Target, a putative quinol monooxygenase from Aliamphritea: MAITRINQFQASSGNEENMQLFLLSLVPYISGSPGCISCEVLRNDDNPSQCIVLERWESKDAHRASVANFPQKDMHAAMVLFTTSPQGWYYSPVAEQAAI
Starting binder, a nanobody numbered sequentially along its chain: QVQLVESGGGLVQAGGSLRLSCAVSGRTFGLYIIGWFRQAPGKEREFVAGISWILGLTYVADSAKGRFTISRDNAKNSVYLQMDSLKPEDTALYYCAARLGYRGRPPIFEEDYDYWGQGTQVTVSS

Here is the predicted structure of the unmutated complex.
Amino acid sequence: MAITRINQFQASSGNEENMQLFLLSLVPYISGSPGCISCEVLRNDDNPSQCIVLERWESKDAHRASVANFPQKDMHAAMVLFTTSPQGWYYSPVAEQAAI
Amino acid sequence: QVQLVESGGGLVQAGGSLRLSCAVSGRTFGLYIIGWFRQAPGKEREFVAGISWILGLTYVADSAKGRFTISRDNAKNSVYLQMDSLKPEDTALYYCAARLGYRGRPPIFEEDYDYWGQGTQVTVSS
Repeated sequence: MAITRINQFQASSGNEENMQLFLLSLVPYISGSPGCISCEVLRNDDNPSQCIVLERWESKDAHRASVANFPQKDMHAAMVLFTTSPQGWYYSPVAEQAAI
Repeated sequence: QVQLVESGGGLVQAGGSLRLSCAVSGRTFGLYIIGWFRQAPGKEREFVAGISWILGLTYVADSAKGRFTISRDNAKNSVYLQMDSLKPEDTALYYCAARLGYRGRPPIFEEDYDYWGQGTQVTVSS
């Protein structure tokens, strides 16, 4: 069953735009990974230093494989953009929600 | 759409130096890397150096290591290739190229680059 992954990011001082641009640069990799259904970068309109990456995956294993294959040098260098290590969780629908 | 305009090519004697510039304009959202490639007559185009747009990480081909330095100027949206100790085998048409986003492999593969400049000629006389 499809699973949602939400990753949360908090930009370090002065890096708000750089973080947004970096996260956007991840979208082709994430979207092109086996088992990725969709990927979107969202900004908190009330606090633009905060972003999420909203991802849909065929499975948790597909998401884990994508993370494992990402270039570690680039990920390590990107940590200067964030106040703390980014965190993320898997989400499932609570129930089917139909449109009217 | 990213636009790339190279400049700084020319004729130089062996042992000399030259600085190539790549002016980057347009929408750079998602831009991962700006790379320099070169193509000598009768040869395939090869990677020379690259710099990640946001993170400033650099990548330099073995043939250029120690002689070429890549840098960027955020205020001018430009990338520079400083070429020192030039040799006749450095003679080529030099291209600036932009790669959007990460692809899970090193940035040395030309087929991963989405936008290309028109090239600037570098000729190194013996």

The structures here are computer models, and the binding outcomes are predictions derived from those modelled interfaces, not measurements.

The first design carries two mutations in the second binding loop, CDR2: I54→V and L55→H. It is far inferior to the start by the score, so the start remains the best design so far. In the start, the binder's I54 packs against N18 and L21 of the target, while L55 sits among F22, D74, A77, A78 and L81. With both changes, the model no longer places either side chain confidently. Histidine is more polar than leucine and may suit that mostly greasy pocket poorly, but the two mutations are not separated here.

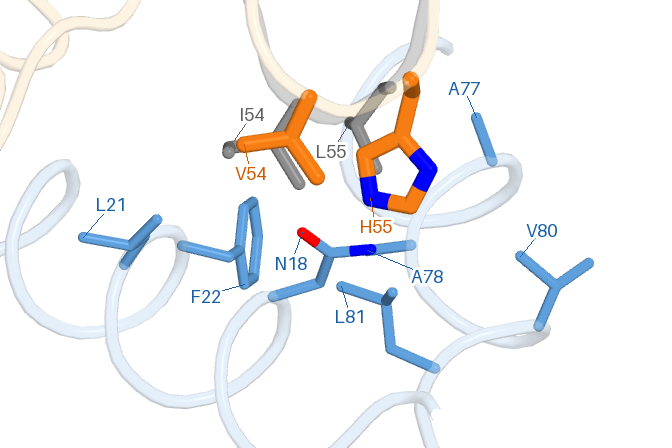
Close-up of I54→V and L55→H laid onto the earlier design's pose, near N18, L21, F22, A77, A78, V80 and L81 (old side chains gray, new ones orange, target residues blue). Throughout, dashed lines are the polar contacts of just the one model drawn; the text follows the consensus of the predictions, so the two can differ.

The next design has one mutation in CDR3, L100→R. It is a better predicted binder than the start and becomes the best design so far. L100 only just reaches the target's P28, whereas R100 packs against it, perhaps because arginine is longer. Other contacts shift too: the binder's L31 now packs on L24 and S25, while Y32 loses its hydrogen bond to D74, L55 its contact with L81, and L57 its contact with K73.

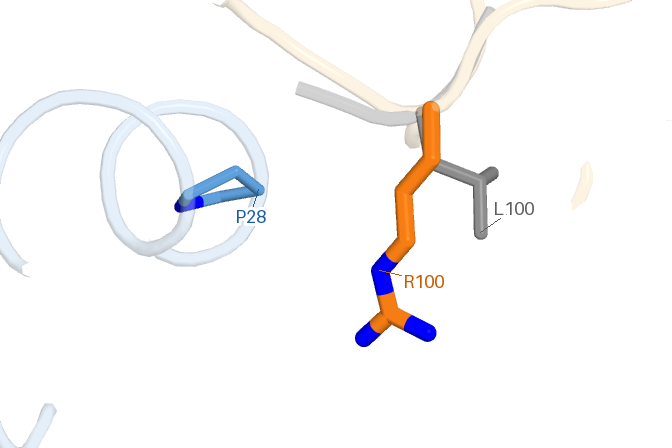
Close-up of L100→R beside the target's P28.

Now Y102→F, also in CDR3, is made on the design with R100. Predicted affinity is far lower, and the mutation is not kept. Y102 packs against F22, S25, L26, F70 and D74, pairs backbone to backbone with S25 and Y29, and hydrogen-bonds to D74. F102 keeps all of this except the hydrogen bond to D74, which phenylalanine, lacking the hydroxyl, cannot make. That loss is a plausible reason for the drop, though its size is surprising when so much else is preserved.

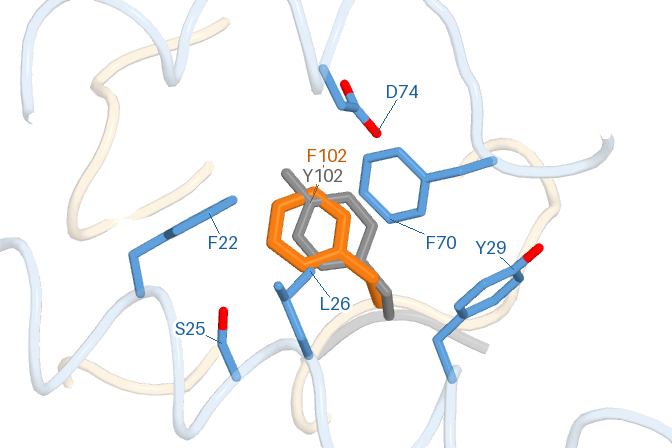
Close-up of Y102→F, with F22, S25, L26, Y29, F70 and D74 of the target.

The same Y102→F returns with two CDR2 mutations, S52→I and L57→S. This design is superior to the best so far by the score and replaces it, with all three changes carried forward. F102 again lacks the tyrosine's hydrogen bond, but S57 now makes one to D74, where L57 had only packed on D74 and A77. I52 comes just within reach of D74, I54 adds a contact with F22, Y59 adds one with K73, and the backbone of T58 hydrogen-bonds to K73. The small, polar serine may compensate for the lost hydroxyl. Y102→F alone scored far lower, so the gain depends on its companions, but nothing shows which one matters more.

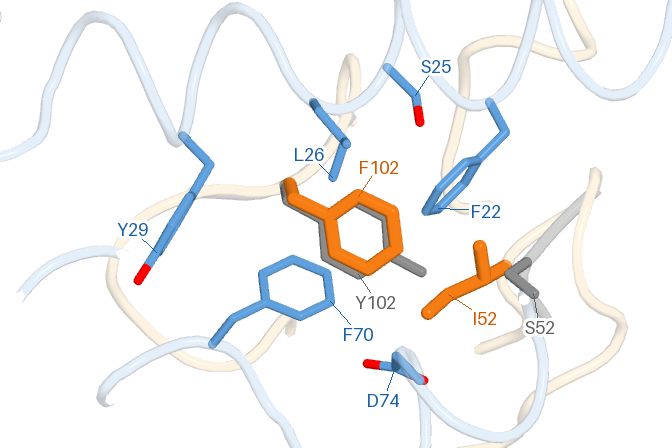
Close-up of Y102→F and S52→I, with F22, S25, L26, Y29, F70 and D74 of the target.

From this new best, a single CDR2 mutation, I54→F, gives a far poorer predicted binder. I54 packs on N18, L21 and F22; F54 gives up N18 and touches S25 instead. Around it, L31 loses L24 and S25, and L55 exchanges D74 for L81. The larger aromatic ring probably disturbs its neighbors, costing more than it gains.

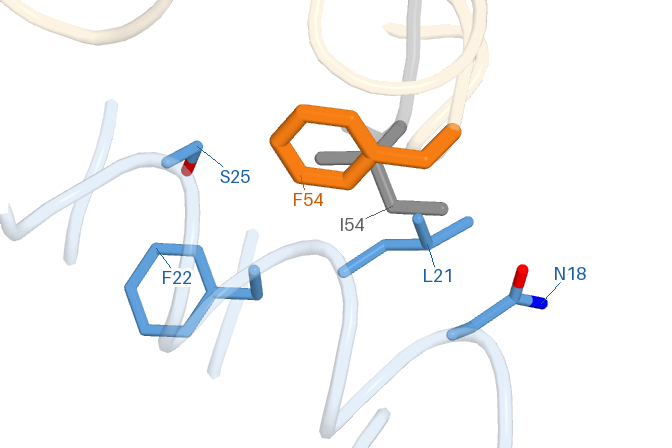
Close-up of I54→F near N18, L21, F22 and S25.

I54→F is next combined with I33→A in CDR1. Predicted affinity is again far lower than that of the best design so far, which stands. I33 has no steady contact with the target, and in the variant neither changed residue is placed with confidence. I54→F is already harmful alone, and trimming I33 to alanine does not rescue it.

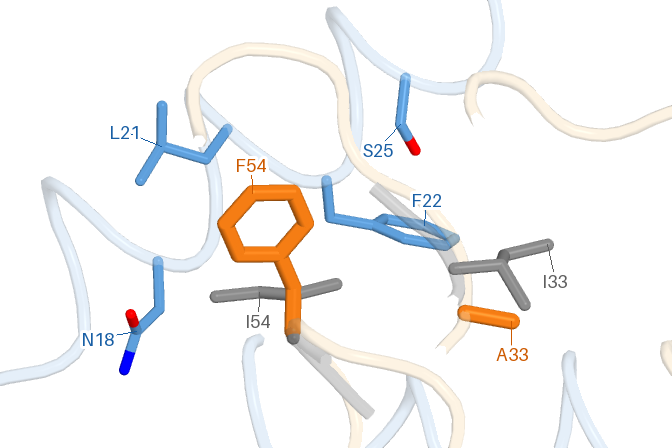
Close-up of I54→F and I33→A near N18, L21, F22 and S25.

Another design pairs I54→F with R99→Q in CDR3. By the score it is far inferior, and neither mutation is kept. R99 makes no steady contact with the target to begin with, and the model is unsure where both new side chains go. The bulk of F54 remains the likeliest problem; what R99→Q adds cannot be told.

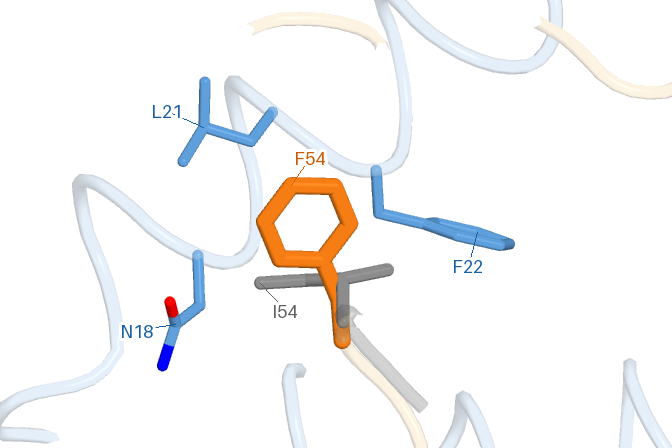
Close-up of I54→F near N18, L21 and F22.

I33→A is then made alone. It is a poorer predicted binder, though the drop is not among the large ones, and isoleucine stays. Position 33 touches nothing on the target before or after, yet S57 loses its hydrogen bond to D74 and F102 its contact with Y29. The smaller alanine may support the neighboring loops less well, an indirect effect that the contacts suggest but do not prove.

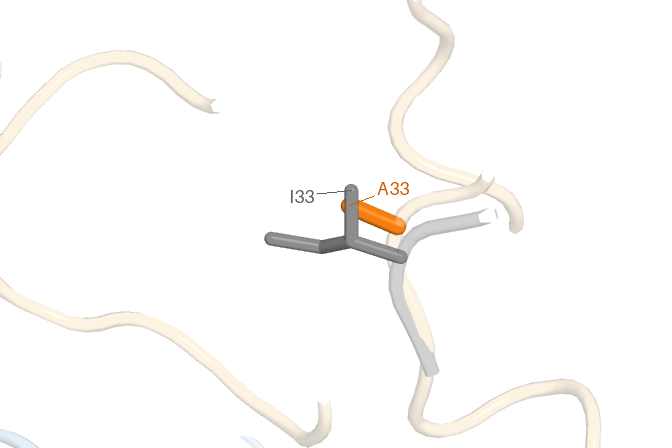
Close-up of I33→A, with no target residue close enough to be drawn.

Three mutations come together next: I33→A, I54→F and R100→L. Predicted affinity is far lower, and the best design so far is unchanged. F54 this time keeps N18, L21 and F22, but L100 loses the slight touch on P28 that R100 had, and L31 lets go of L21, L24 and S25. New contacts appear, from S57 to K73 and from F102 and P106 to P71, without making up the difference. The loss of L31's whole patch may weigh heavily, though the three mutations cannot be untangled.

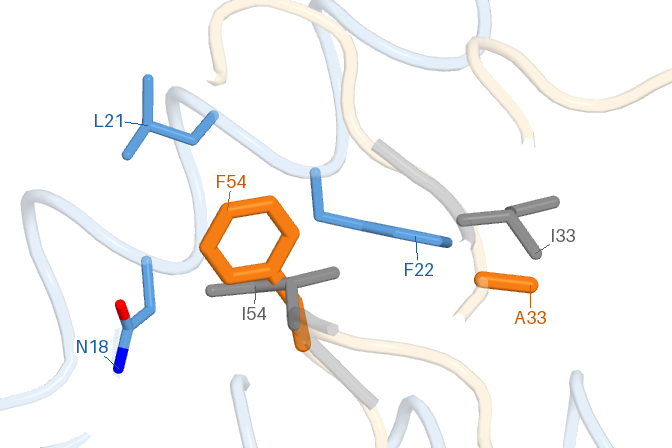
Close-up of I54→F and I33→A near N18, L21 and F22.

A cluster in CDR3 follows: F102→V, R103→Y and G104→W. This design is far inferior by the score and is set aside. F102 is packed among F22, S25, L26, Y29, F70 and D74, while R103 and G104 only graze the target near Y29. None of the three replacements has a trustworthy position in the model. Valine is smaller and has no aromatic ring, so it probably fills the site less well, but the bulky neighbors may share the blame.

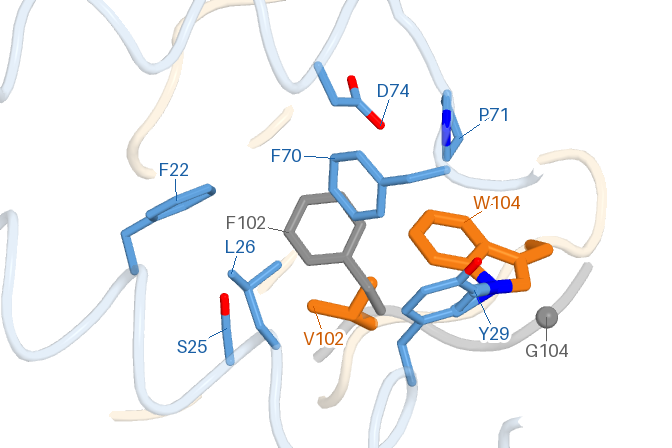
Close-up of F102→V and G104→W, with F22, S25, L26, Y29, F70, P71 and D74 of the target.

L31→I in CDR1 is joined with S57→V in CDR2. The result is a far poorer predicted binder, so L31 and S57 stay. L31 packs on L21, L24 and S25; I31 has no steady contact at all. V57 packs on K73 and A77 but, lacking a polar group, cannot replace serine's hydrogen bond to D74. Either loss could contribute.

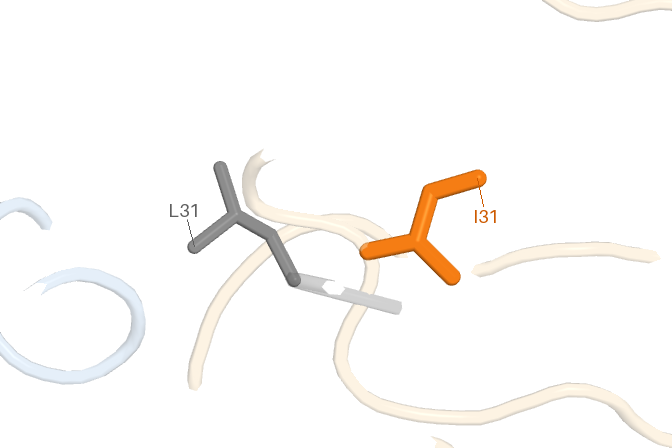
Close-up of L31→I, the old binder laid onto the new pose, with no target residue close enough to be drawn.

The next design changes T28→F and L31→F in CDR1 and I54→K in CDR2. Predicted affinity is far lower than for the best design so far. F28, like T28, makes no steady contact. F31 still packs on L21 and S25, trading L24 for F22, but K54 merely grazes N18. L55 also loses F22 and D74, and S57 its hydrogen bond to D74. A charged lysine is probably a poor substitute for isoleucine beside L21 and F22, though it is not tested alone.

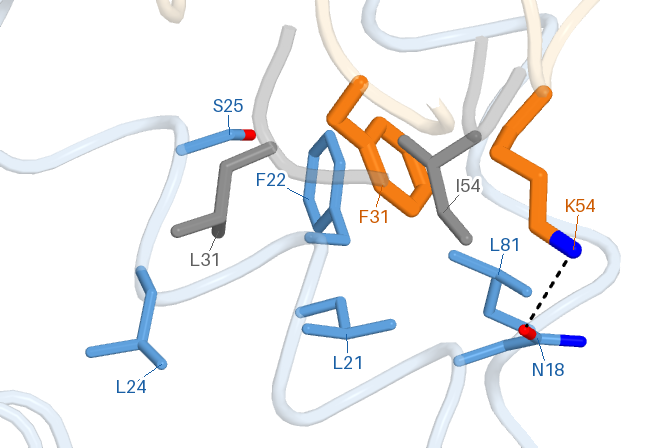
Close-up of L31→F and I54→K near N18, L21, F22, L24, S25 and L81.

F102→Q now changes the central CDR3 residue by itself. By the score it is far inferior, and phenylalanine remains. The model loses confidence in where Q102 sits, so its contacts cannot be compared with those of F102. Glutamine is polar and has no ring, which probably suits a site lined by F22, L26, Y29 and F70 badly.

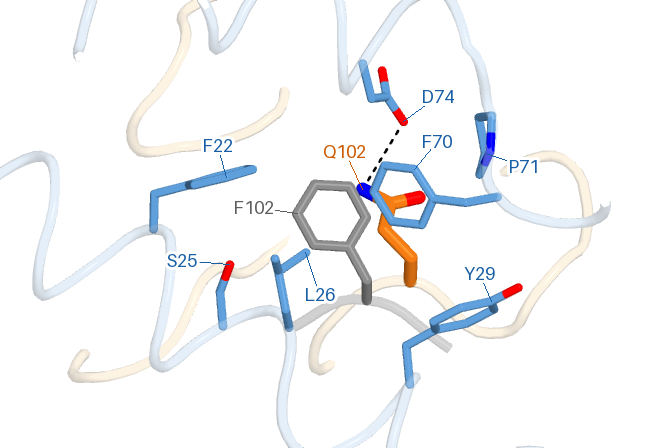
Close-up of F102→Q, with F22, S25, L26, Y29, F70, P71 and D74 of the target.

I52→Y and L55→I in CDR2 are combined with G104→F in CDR3. This too is a far poorer predicted binder, and nothing is carried forward. L55 packs on F22, D74, A77 and A78, while I52 and G104 lie at the edge of contact with D74 and Y29. None of the new side chains is confidently placed. Two added aromatic rings may crowd the interface, but the cause cannot be pinned to one position.

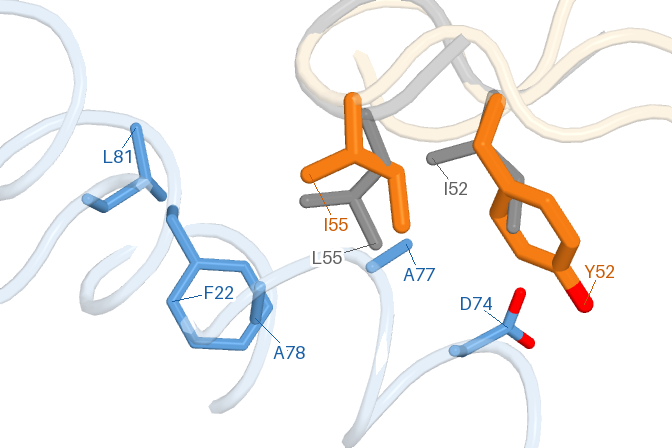
Close-up of L55→I and I52→Y laid onto the earlier design's pose, with F22, D74, A77, A78 and L81 of the target.

I54→V is paired with R100→Y. Predicted affinity is higher than for the best design so far, and both mutations are carried forward. V54 keeps N18 and F22 but drops L21. Y100 packs on P28, which R100 had barely reached, and an aromatic ring is often a good partner for proline. That may outweigh the contact lost at position 54, although the pair is not split.

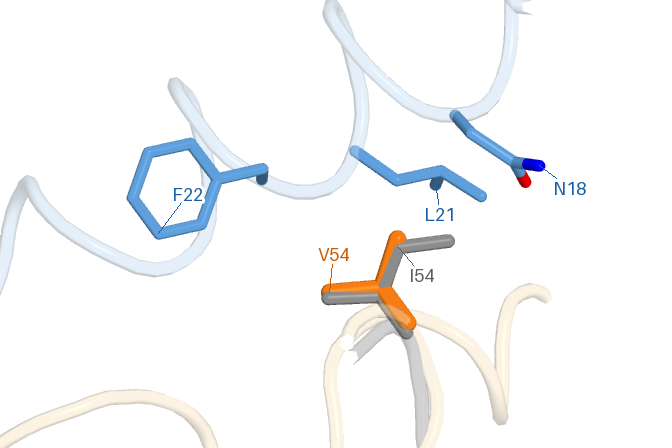
Close-up of I54→V near N18, L21 and F22.

On this design, V54→F is made alone. It is far inferior by the score, and valine stays. F54 reaches L21, F22 and S25 but loses N18. Meanwhile L31 loses S25, L55 loses D74, and S57 loses its hydrogen bond to D74. As with I54→F, the larger ring probably unsettles the residues around it.

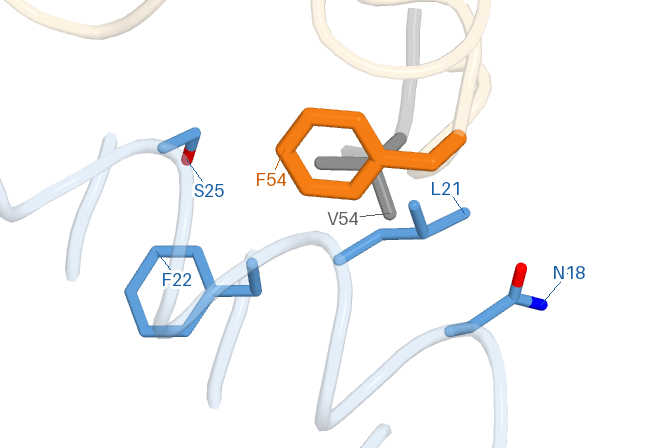
Close-up of V54→F near N18, L21, F22 and S25.

The best design overall is therefore the one with V54 and Y100, which also keeps I52, S57 and F102, and is a far better predicted binder than the start: QVQLVESGGGLVQAGGSLRLSCAVSGRTFGLYIIGWFRQAPGKEREFVAGIIWVLGSTYVADSAKGRFTISRDNAKNSVYLQMDSLKPEDTALYYCAARYGFRGRPPIFEEDYDYWGQGTQVTVSS

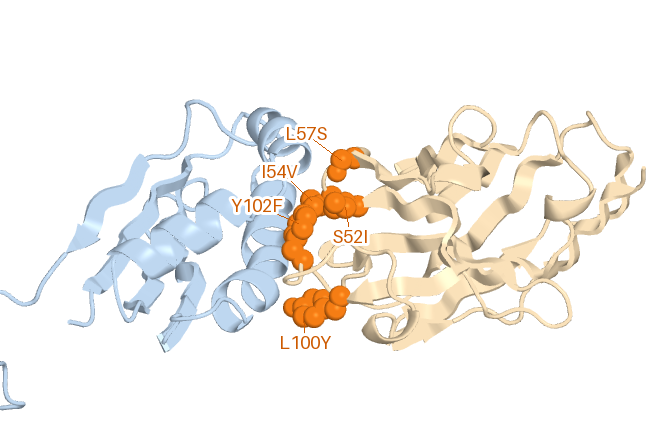
The whole final complex, target pale blue and binder pale orange, with the side chains that differ from the start as orange spheres.

What the predictions favor is a greasy, well-fitted surface with a few polar contacts around D74. Position 102 is central: it calls for an aromatic side chain amid F22, L26, Y29 and F70. Glutamine fails there alone, valine fails in company, and phenylalanine beats tyrosine only alongside I52 and S57. Position 54 favors a modest aliphatic side chain, isoleucine or valine, near N18 and F22. Phenylalanine there loses in every design that has it, and lysine loses in its one combination.

Leucine looks best at 55, against F22, A77 and A78, and at 31, against L21, L24 and S25, but its replacements were only seen alongside other mutations. Serine at 57 offers D74 a hydrogen bond that valine cannot. Y59 also hydrogen-bonds to D74 and was never varied. At position 100, a side chain that reaches P28 helps: arginine improves on leucine, and tyrosine does well together with V54. I33 deserves keeping even though it touches nothing on the target. The changes to avoid are extra bulk at 54, loss of the ring at 102 and, more tentatively, large aromatics at 104 and polar or charged groups facing the greasy patches.